Designing a minibinder against an Archaeoglobales polymer-forming cytoskeletal protein

Target sequence: MFMVDRERSVAIVRNGGVVTRHLRFDGKILAGLRVIFWGNIEAKDVYLGKGCVVMGRITCDRAVIGACTRFNEIFADEVLIQGRCLGRYVKARNVHIAEGCVIGEVEADEKIVIDGNSKLGKLNAKKILASSEGGGGET

Starting binder sequence: DPFDIGLDKAKIVLAIKNGESEKSIKKKIRKLLKKFGLTKKKKVKSYYKYVKRNLDFYSEKVREALKALDAAETEEEKKAAKDELNSLV

A model of the two together, with the target as the first chain:
């Protein structure tokens, strides 16, 4: 289920939605929990809730990827990936990766920040900052 | 490789193009969607309809990418062909 507020430039996909076409929206896309995208997403900002699936490419300025989301590839300027995500490829200027992620390749023009343990195949950036404390810490 | 879904997608596209049975095609779709935790019948049917909607476009692109992969001699050429397959949706 898909709703658009053109005055605020916001498009909303409700929890459990299945998007069966490529999305292109000149604004913010807000997806709820467990949303599935078969195709591509192109927007200014992309916000995904927990447990989403994106089979195509996300292209945007800023992406916030909810925990336990599975994605193919992300091309953005700023990317925040919450915990336990799985994805093939990320390219951005800055990338922040929370704990428990599995990502094949991450390229950042400037910086990659890694909180906690993740399985990251290839990393390429001017600066890579890693912490063992993760977003929630151990206890 | 859980990240390399391009061959799985290519097999599905070609199976539809070549007139394989719906049962065979849905089995291939379940194999791909298992990598995403999406094996329920509704999801398999939804993806099948999605691929069929775009079949002619993707069948030509898939064929070209598979030829490039088969002909590749360097790791750079192999990577380019695999990236093309993984980017088709």
């Amino acid at each position: 289920m898909f709703m658009v507020d053109r005055e605020r430039s916001v498009a909303i996909v409700r929890n459990g939605g299945v998007v069966t076409r490529h999305l292109r929206f000149d604004g913010k896309i807000l997806a709820g929990l467990r949303v599935i995208f078969w195709g591509n997403i192109e927007a200014k900002d992309v916000y995904l809730g927990k447990g989403c699936v994106v089979m195509g490419r996300i292209t945007c300025d800023r992406a916030v990827i909810g925990a336990c989301t599975r994605f193919n590839e992300i091309f953005a300027d700023e990317v925040l990936i919450q915990g336990r995500c799985l994805g093939r490829y990320v390219k951005a200027r800055n990338v922040h990766i929370a704990e428990g992620c599995v990502i094949g390749e991450v390229e950042a023009d400037e910086k990659i920040v890694i909180d906690g343990n993740s399985k990251l195949g290839k990393l390429n950036a001017k600066k890579i900052l890693a912490s063992s404390e993760g977003g929630g810490g151990e206890t | 490789d859980p990240f390399d879904i391009g061959l799985d997608k290519a097999k599905i596209v070609l199976a539809i193009k070549n007139g394989e049975s719906e049962k065979s095609i849905k089995k291939k779709i379940r194999k791909l969607l298992k990598k995403f935790g999406l094996t329920k019948k509704k999801k398999v049917k939804s993806y099948y309809k999605y691929v069929k909607r775009n079949l002619d476009f993707y069948s030509e692109k898939v064929r070209e990418a598979l030829k490039a992969l088969d002909a590749a001699e360097t790791e750079e050429e192999k990577k380019a062909a695999k990236d093309e397959l993984n980017s088709l949706v």

All structures and outcomes here come from computed predictions of the interface, and no affinity has been measured.

1. What do the binder replacements F3->S and K43->I do to the starting sequence? Predicted affinity decreases sharply. F3 lies against target L86, G87 and R88, whereas the small serine only grazes R88. In helix 3, position 43 trades target V18 and I36 for W38, and binder D83 loses its salt bridge to target R88. Losing the aromatic ring may matter, but the replacements are not tested separately.

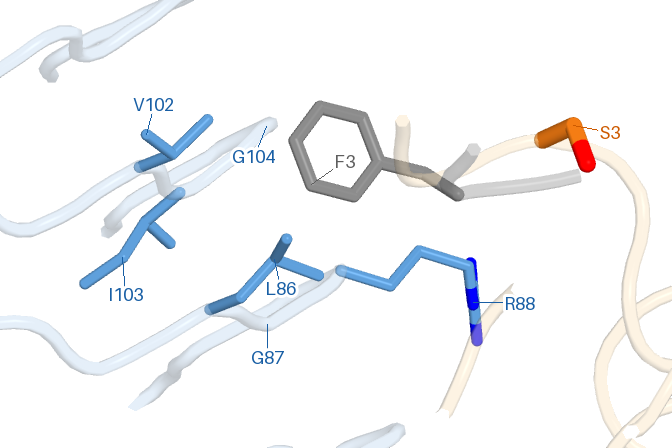
F3->S near target L86, G87 and R88, with the old side chain gray, the new one orange and target residues blue. The close-ups each come from a single predicted structure, whose polar contacts are dashed; some don't hold up in repeat predictions, and the text doesn't count them.

2. How does a design with K35->E, R53->N and V89->W fare? It scores far below the parent sequence, still the starting binder. The hydrogen bonds from binder K35's backbone to target R70 and from binder R53 to the target T20 backbone disappear. W89 forms a backbone bond with target N40 but gives up valine's packing on H22, G39 and G56, apparently a poor exchange.

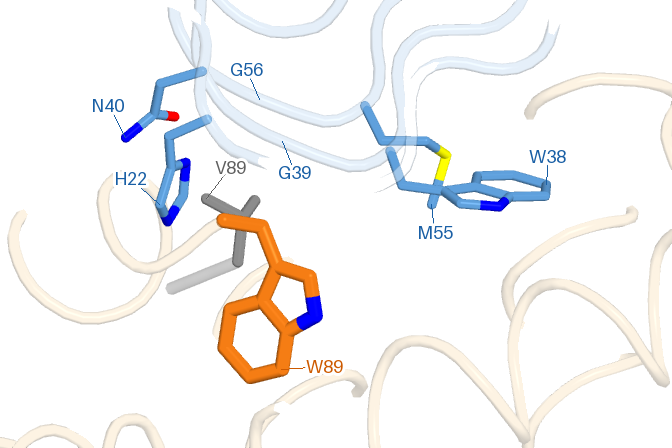
V89->W near target H22, G39, N40 and G56.

3. What follows from L7->I in helix 1 and F57->E in helix 3? The design is a better predicted binder and becomes the parent sequence. Neither position touches the target steadily before or after, so direct contacts do not explain the gain.

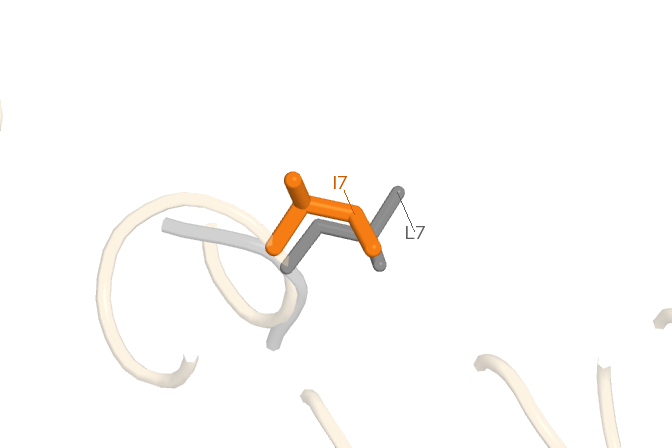
L7->I, with no target residue close enough to be drawn.

4. What happens with F36->I, Y50->L and N86->W? Predicted affinity decreases greatly, and the binder has no reliable placement. In the parent sequence, F36 rests on target V53, M55 and R70, Y50 covers T20, W38 and G39, and the N86 backbone bonds to N72. Smaller aliphatic side chains may cover these surfaces less well than rings, though tryptophan's bulk could also be responsible.

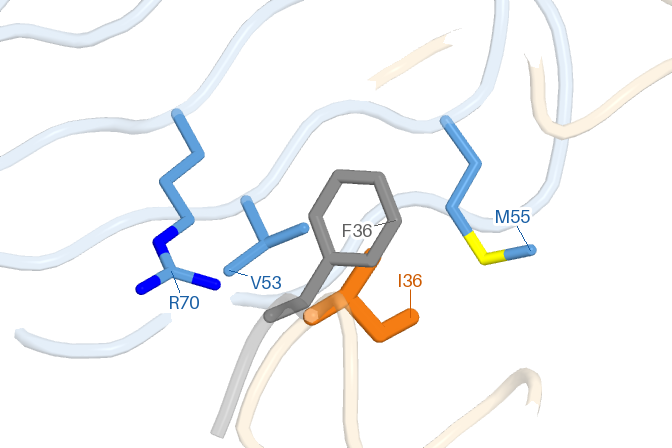
F36->I near target V53, M55 and R70.

5. How do F36->M, L38->F and N86->D compare with the parent sequence? They are predicted to weaken binding considerably. Binder M36 keeps target M55 and R70 but loses V53, while F38, in the loop after helix 2, meets the same I36, W38 and V53 as leucine. D86 loses the backbone bond to target N72 and only brushes R88. The thinner contact at 36 and 86 may contribute.

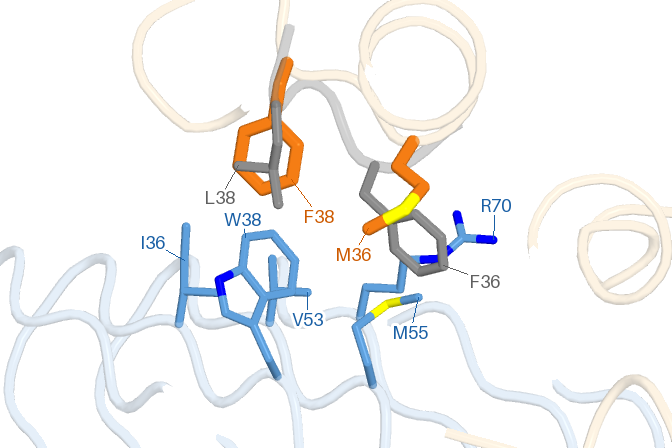
F36->M and L38->F near target I36, W38, V53, M55 and R70.

6. What is the effect of P2->A, K35->Y and Y50->L? The design is a much poorer predicted binder, with no dependable pose. The parent sequence has P2 against target L86, the K35 backbone bonded to R70, and Y50 over T20, W38 and G39. Sharing Y50->L with design 4 suggests, without proving, that the tyrosine matters.

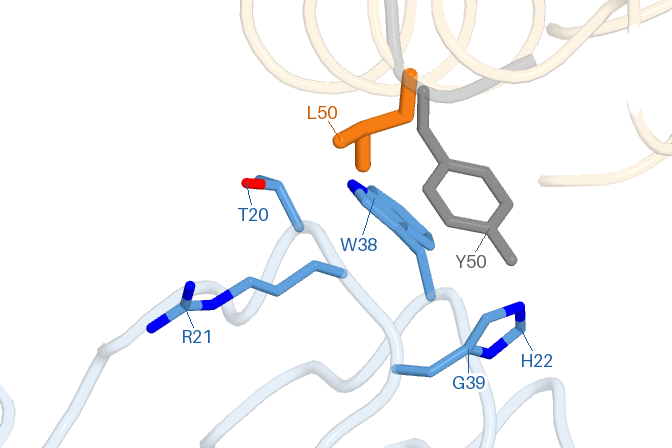
Y50->L, laid onto the earlier design's pose, near target T20, W38 and G39.

7. Where do K43->Q, K49->N and K82->R place the design? It scores above the parent sequence and takes its place. Binder Q43 keeps target I36 but releases V18, and positions 49 and 82 have no lasting target contact either way. Removing a charge beside hydrophobic residues could help, but no new contact accounts for the gain.

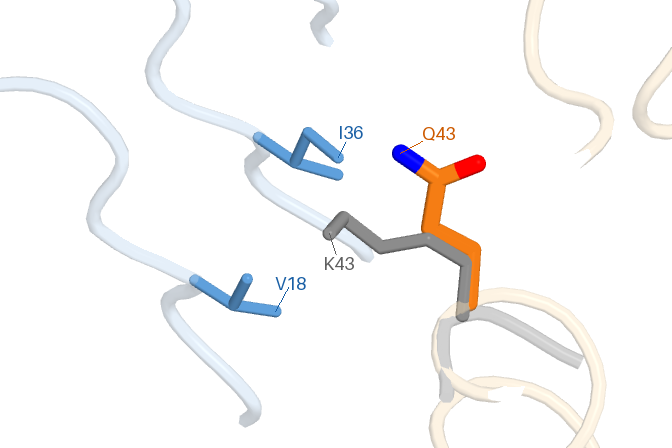
K43->Q near target V18 and I36.

8. What comes of F3->W, I5->T and S87->N? Predicted affinity decreases. Binder W3 retains target L86, G87 and R88 and reaches R70, but leaves the V102, I103 and G104 stretch that phenylalanine covers. Position 5 still only skims target N72. Binder N87 gains hydrogen bonds to target N40, while binder D83 comes close to the like-charged target E73, which may offset them.

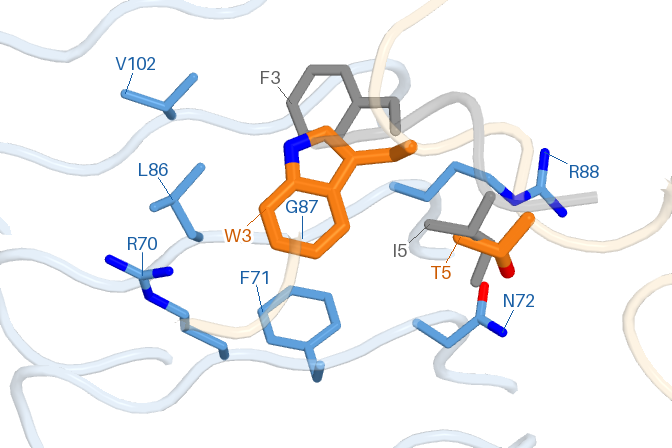
F3->W and I5->T near target R70, N72, L86, G87 and R88.

9. How does the binder respond to K45->E, R53->K and D83->S? These replacements are predicted to strengthen binding, and all are carried forward. Position 45 stays off the target, and K53 loses arginine's bond to the target T20 backbone. In helix 4, S83 exchanges a salt bridge with target R88 for side-chain and backbone hydrogen bonds to R57. Binder K79 now packs on target Y89 and pairs with E107, and binder N86 gains a hydrogen bond to target N72. This new arrangement of helix 4 plausibly supplies the gain.

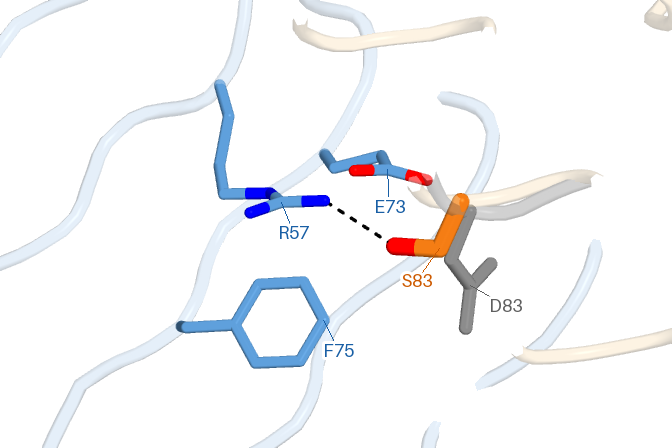
D83->S, with the old binder laid onto the new pose, near target R57, E73 and F75.

10. What do F3->I, F36->M and K79->G produce? The result is a poorer predicted binder. Binder I3 touches target L86 instead of R88 and G104, while M36 keeps all of phenylalanine's partners this time. Glycine removes K79's packing on target Y89 and its salt bridges to E105 and E107. That is a likely cost, as is glycine's tendency to loosen a helix.

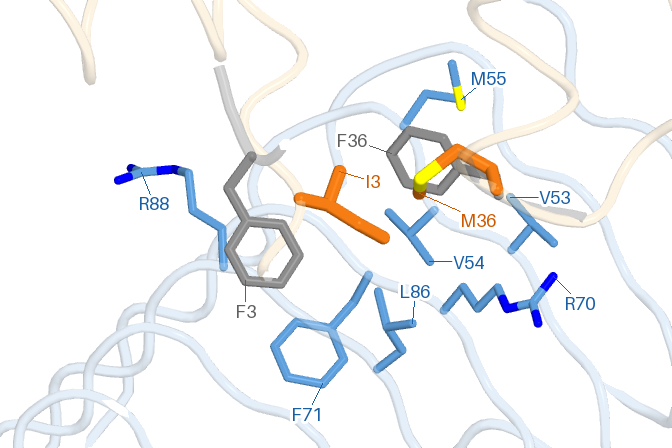
F36->M and F3->I near target V53, M55, R70, F71, L86 and R88.

11. How does the combination K9->R, S46->E and Y47->L perform? It scores far below the parent sequence, and its position on the target is uncertain. Binder K9 had bonded to the target M55 backbone, S46 to W38, and Y47 had packed on both residues. A longer, charged side chain at 46 and a missing ring at 47 may suit this hydrophobic surface poorly.

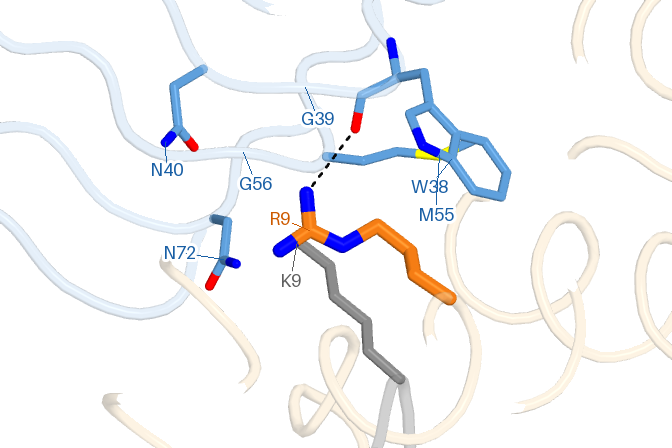
K9->R near target W38, M55, G56 and N72.

12. What is the outcome of F36->H, L38->F and N86->Q? Predicted affinity decreases steeply, with no convincing complex. Histidine puts a polar ring where binder F36 meets target V53, M55, R70 and F71. Phenylalanine adds bulk where binder L38 meets target I36, W38 and V53, and glutamine lengthens the side chain that bonds to target N72. Any of these could spoil the fit.

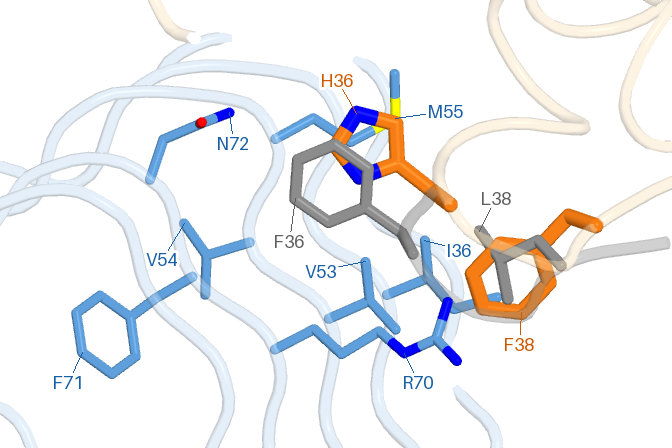
F36->H and L38->F near target I36, V53, M55, R70 and F71.

13. What happens when L32->I, S83->T and E84->K are combined? They are predicted to weaken binding greatly. Binder I32 hardly reaches target M55, on which leucine packs. T83 loses both bonds to target R57, and K84 loses glutamate's slight contact with it. Isoleucine and threonine both branch close to the backbone, which may disturb their helices despite their resemblance to the old residues.

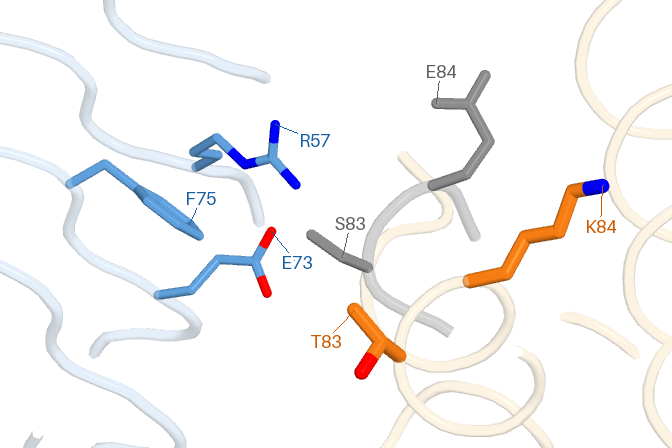
S83->T and E84->K near target R57, E73 and F75.

14. How does a design carrying L32->K, F36->V and L38->Y compare? It is a far poorer predicted binder and lacks a trustworthy pose. In the parent sequence, these three residues together cover target I36, W38, V53 and M55. Adding a charge, shrinking one side chain and enlarging another probably disrupts that hydrophobic cluster.

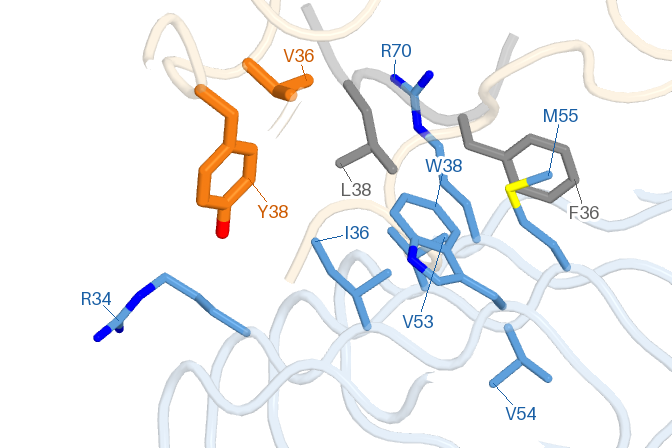
F36->V and L38->Y, laid onto the earlier design's pose, near target I36, W38, V53 and M55.

15. What do I5->V, N86->A and L88->P do? The design scores far below the parent sequence. Binder V5 loosens its contact with target N72, and A86 bonds to N72 only through its backbone. P88 gains packing on target H22, G39 and G56 and a backbone bond to N40. Binder E84 pairs with target R57, but S83 loses its backbone bond there. Proline may distort the end of helix 4, outweighing the new contacts.

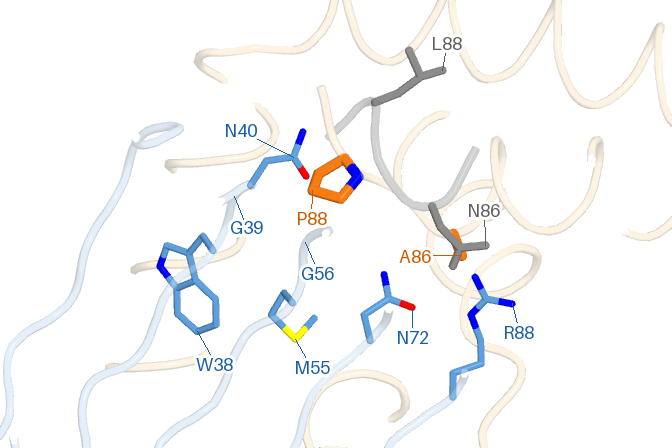
N86->A and L88->P near target G39, N40, G56 and N72.

16. What is predicted for I5->L, F36->Y and V89->E? Predicted affinity decreases markedly. Binder L5 adds target R88 and E89 settles against target H22, but Y36 loses R70 and F71 while keeping V53 and M55. Binder F3 also leaves target R88, and binder S87 leaves R57. Tyrosine's hydroxyl may be hard to accommodate, although its effect is not isolated.

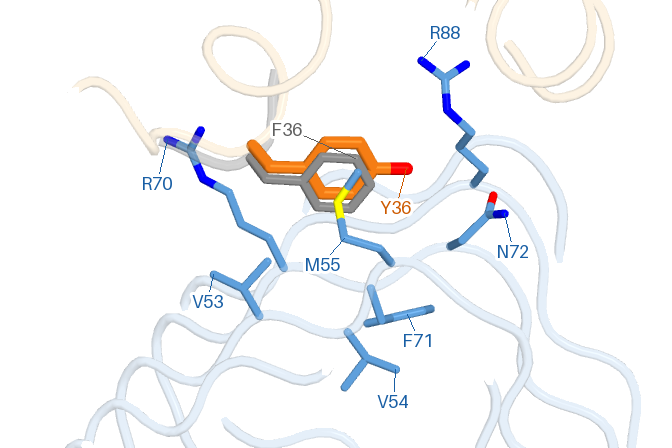
F36->Y near target V53, M55, R70 and F71.

17. Where do K9->F, Q43->Y and S83->D leave the design? It scores about level with the parent sequence, which is kept. Binder F9 loses the bond to the target M55 backbone, and D83 gives up target R57 and sits near the like-charged E105. Meanwhile binder Y43 adds target W38, and binder F3 spreads onto G87, V102 and I103. The extra packing may balance the losses, so the bonds at 9 and 83 appear replaceable.

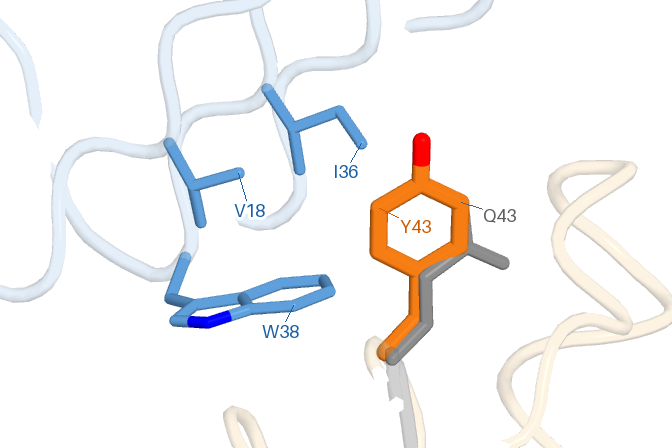
Q43->Y near target V18, I36 and W38.

18. What results from K35->I, L38->N and S83->P? They are predicted to weaken binding severely, leaving no reliable pose. Binder K35 had made a backbone bond to target R70, and S83 had bonded to R57. Asparagine puts a polar group where leucine meets target I36, W38 and V53, and proline may kink helix 4. Either could explain the drop.

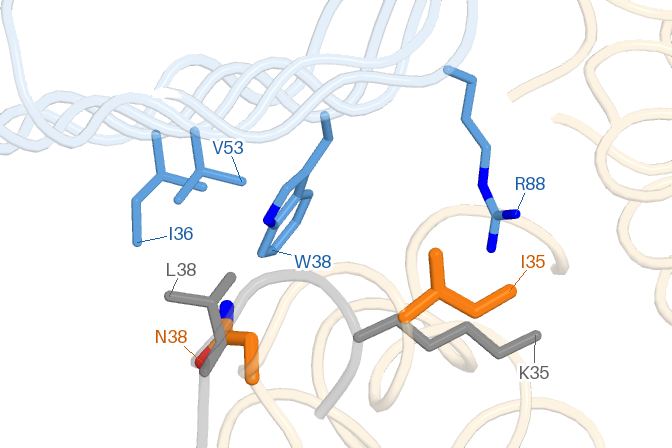
L38->N and K35->I near target I36, W38, V53 and R88.

The best sequence overall is design 9, which scores far above the start and has a confidently predicted interface. It carries L7->I, K43->Q, K45->E, K49->N, R53->K, F57->E, K82->R and D83->S.

Final binder sequence: DPFDIGIDKAKIVLAIKNGESEKSIKKKIRKLLKKFGLTKKKQVESYYNYVKKNLDEYSEKVREALKALDAAETEEEKKAARSELNSLV

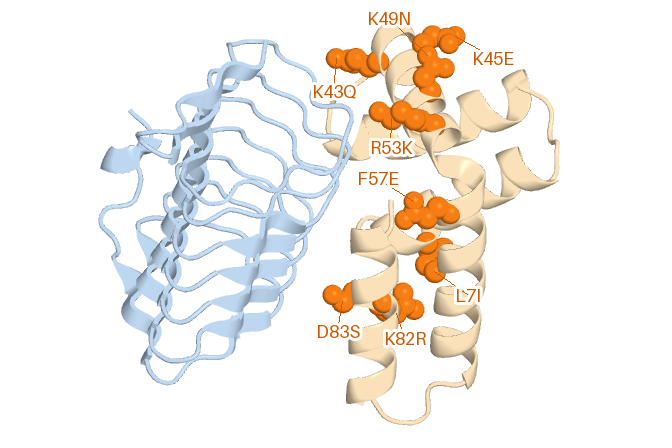
The final complex, with the target pale blue, the binder pale orange and side chains that differ from the start as orange spheres.

The predictions favor a binder that covers target I36, W38, V53 and M55 with closely fitting hydrophobic side chains: leucines at binder positions 32, 33 and 38, phenylalanine at 36, and tyrosines at 47 and 50. Small, polar S46 bonds to target W38, the binder K35 backbone bonds to target R70, and binder F3 packs near target R88. Position 43 accepts neutral glutamine or tyrosine in the combinations tried.

Along helix 4, the predictions favor a positive side chain at 79 facing target E105 and E107, serines at 83 and 87 beside target R57, and asparagine at 86 for target N72. They disfavor polar, charged or resized residues in the hydrophobic cluster, loss of the tyrosine rings, and proline or glycine in helix 4. Every design that alters binder position 3, 35, 36, 38, 50 or 86 scores below its parent sequence, but since replacements always come in groups, each individual preference remains an inference.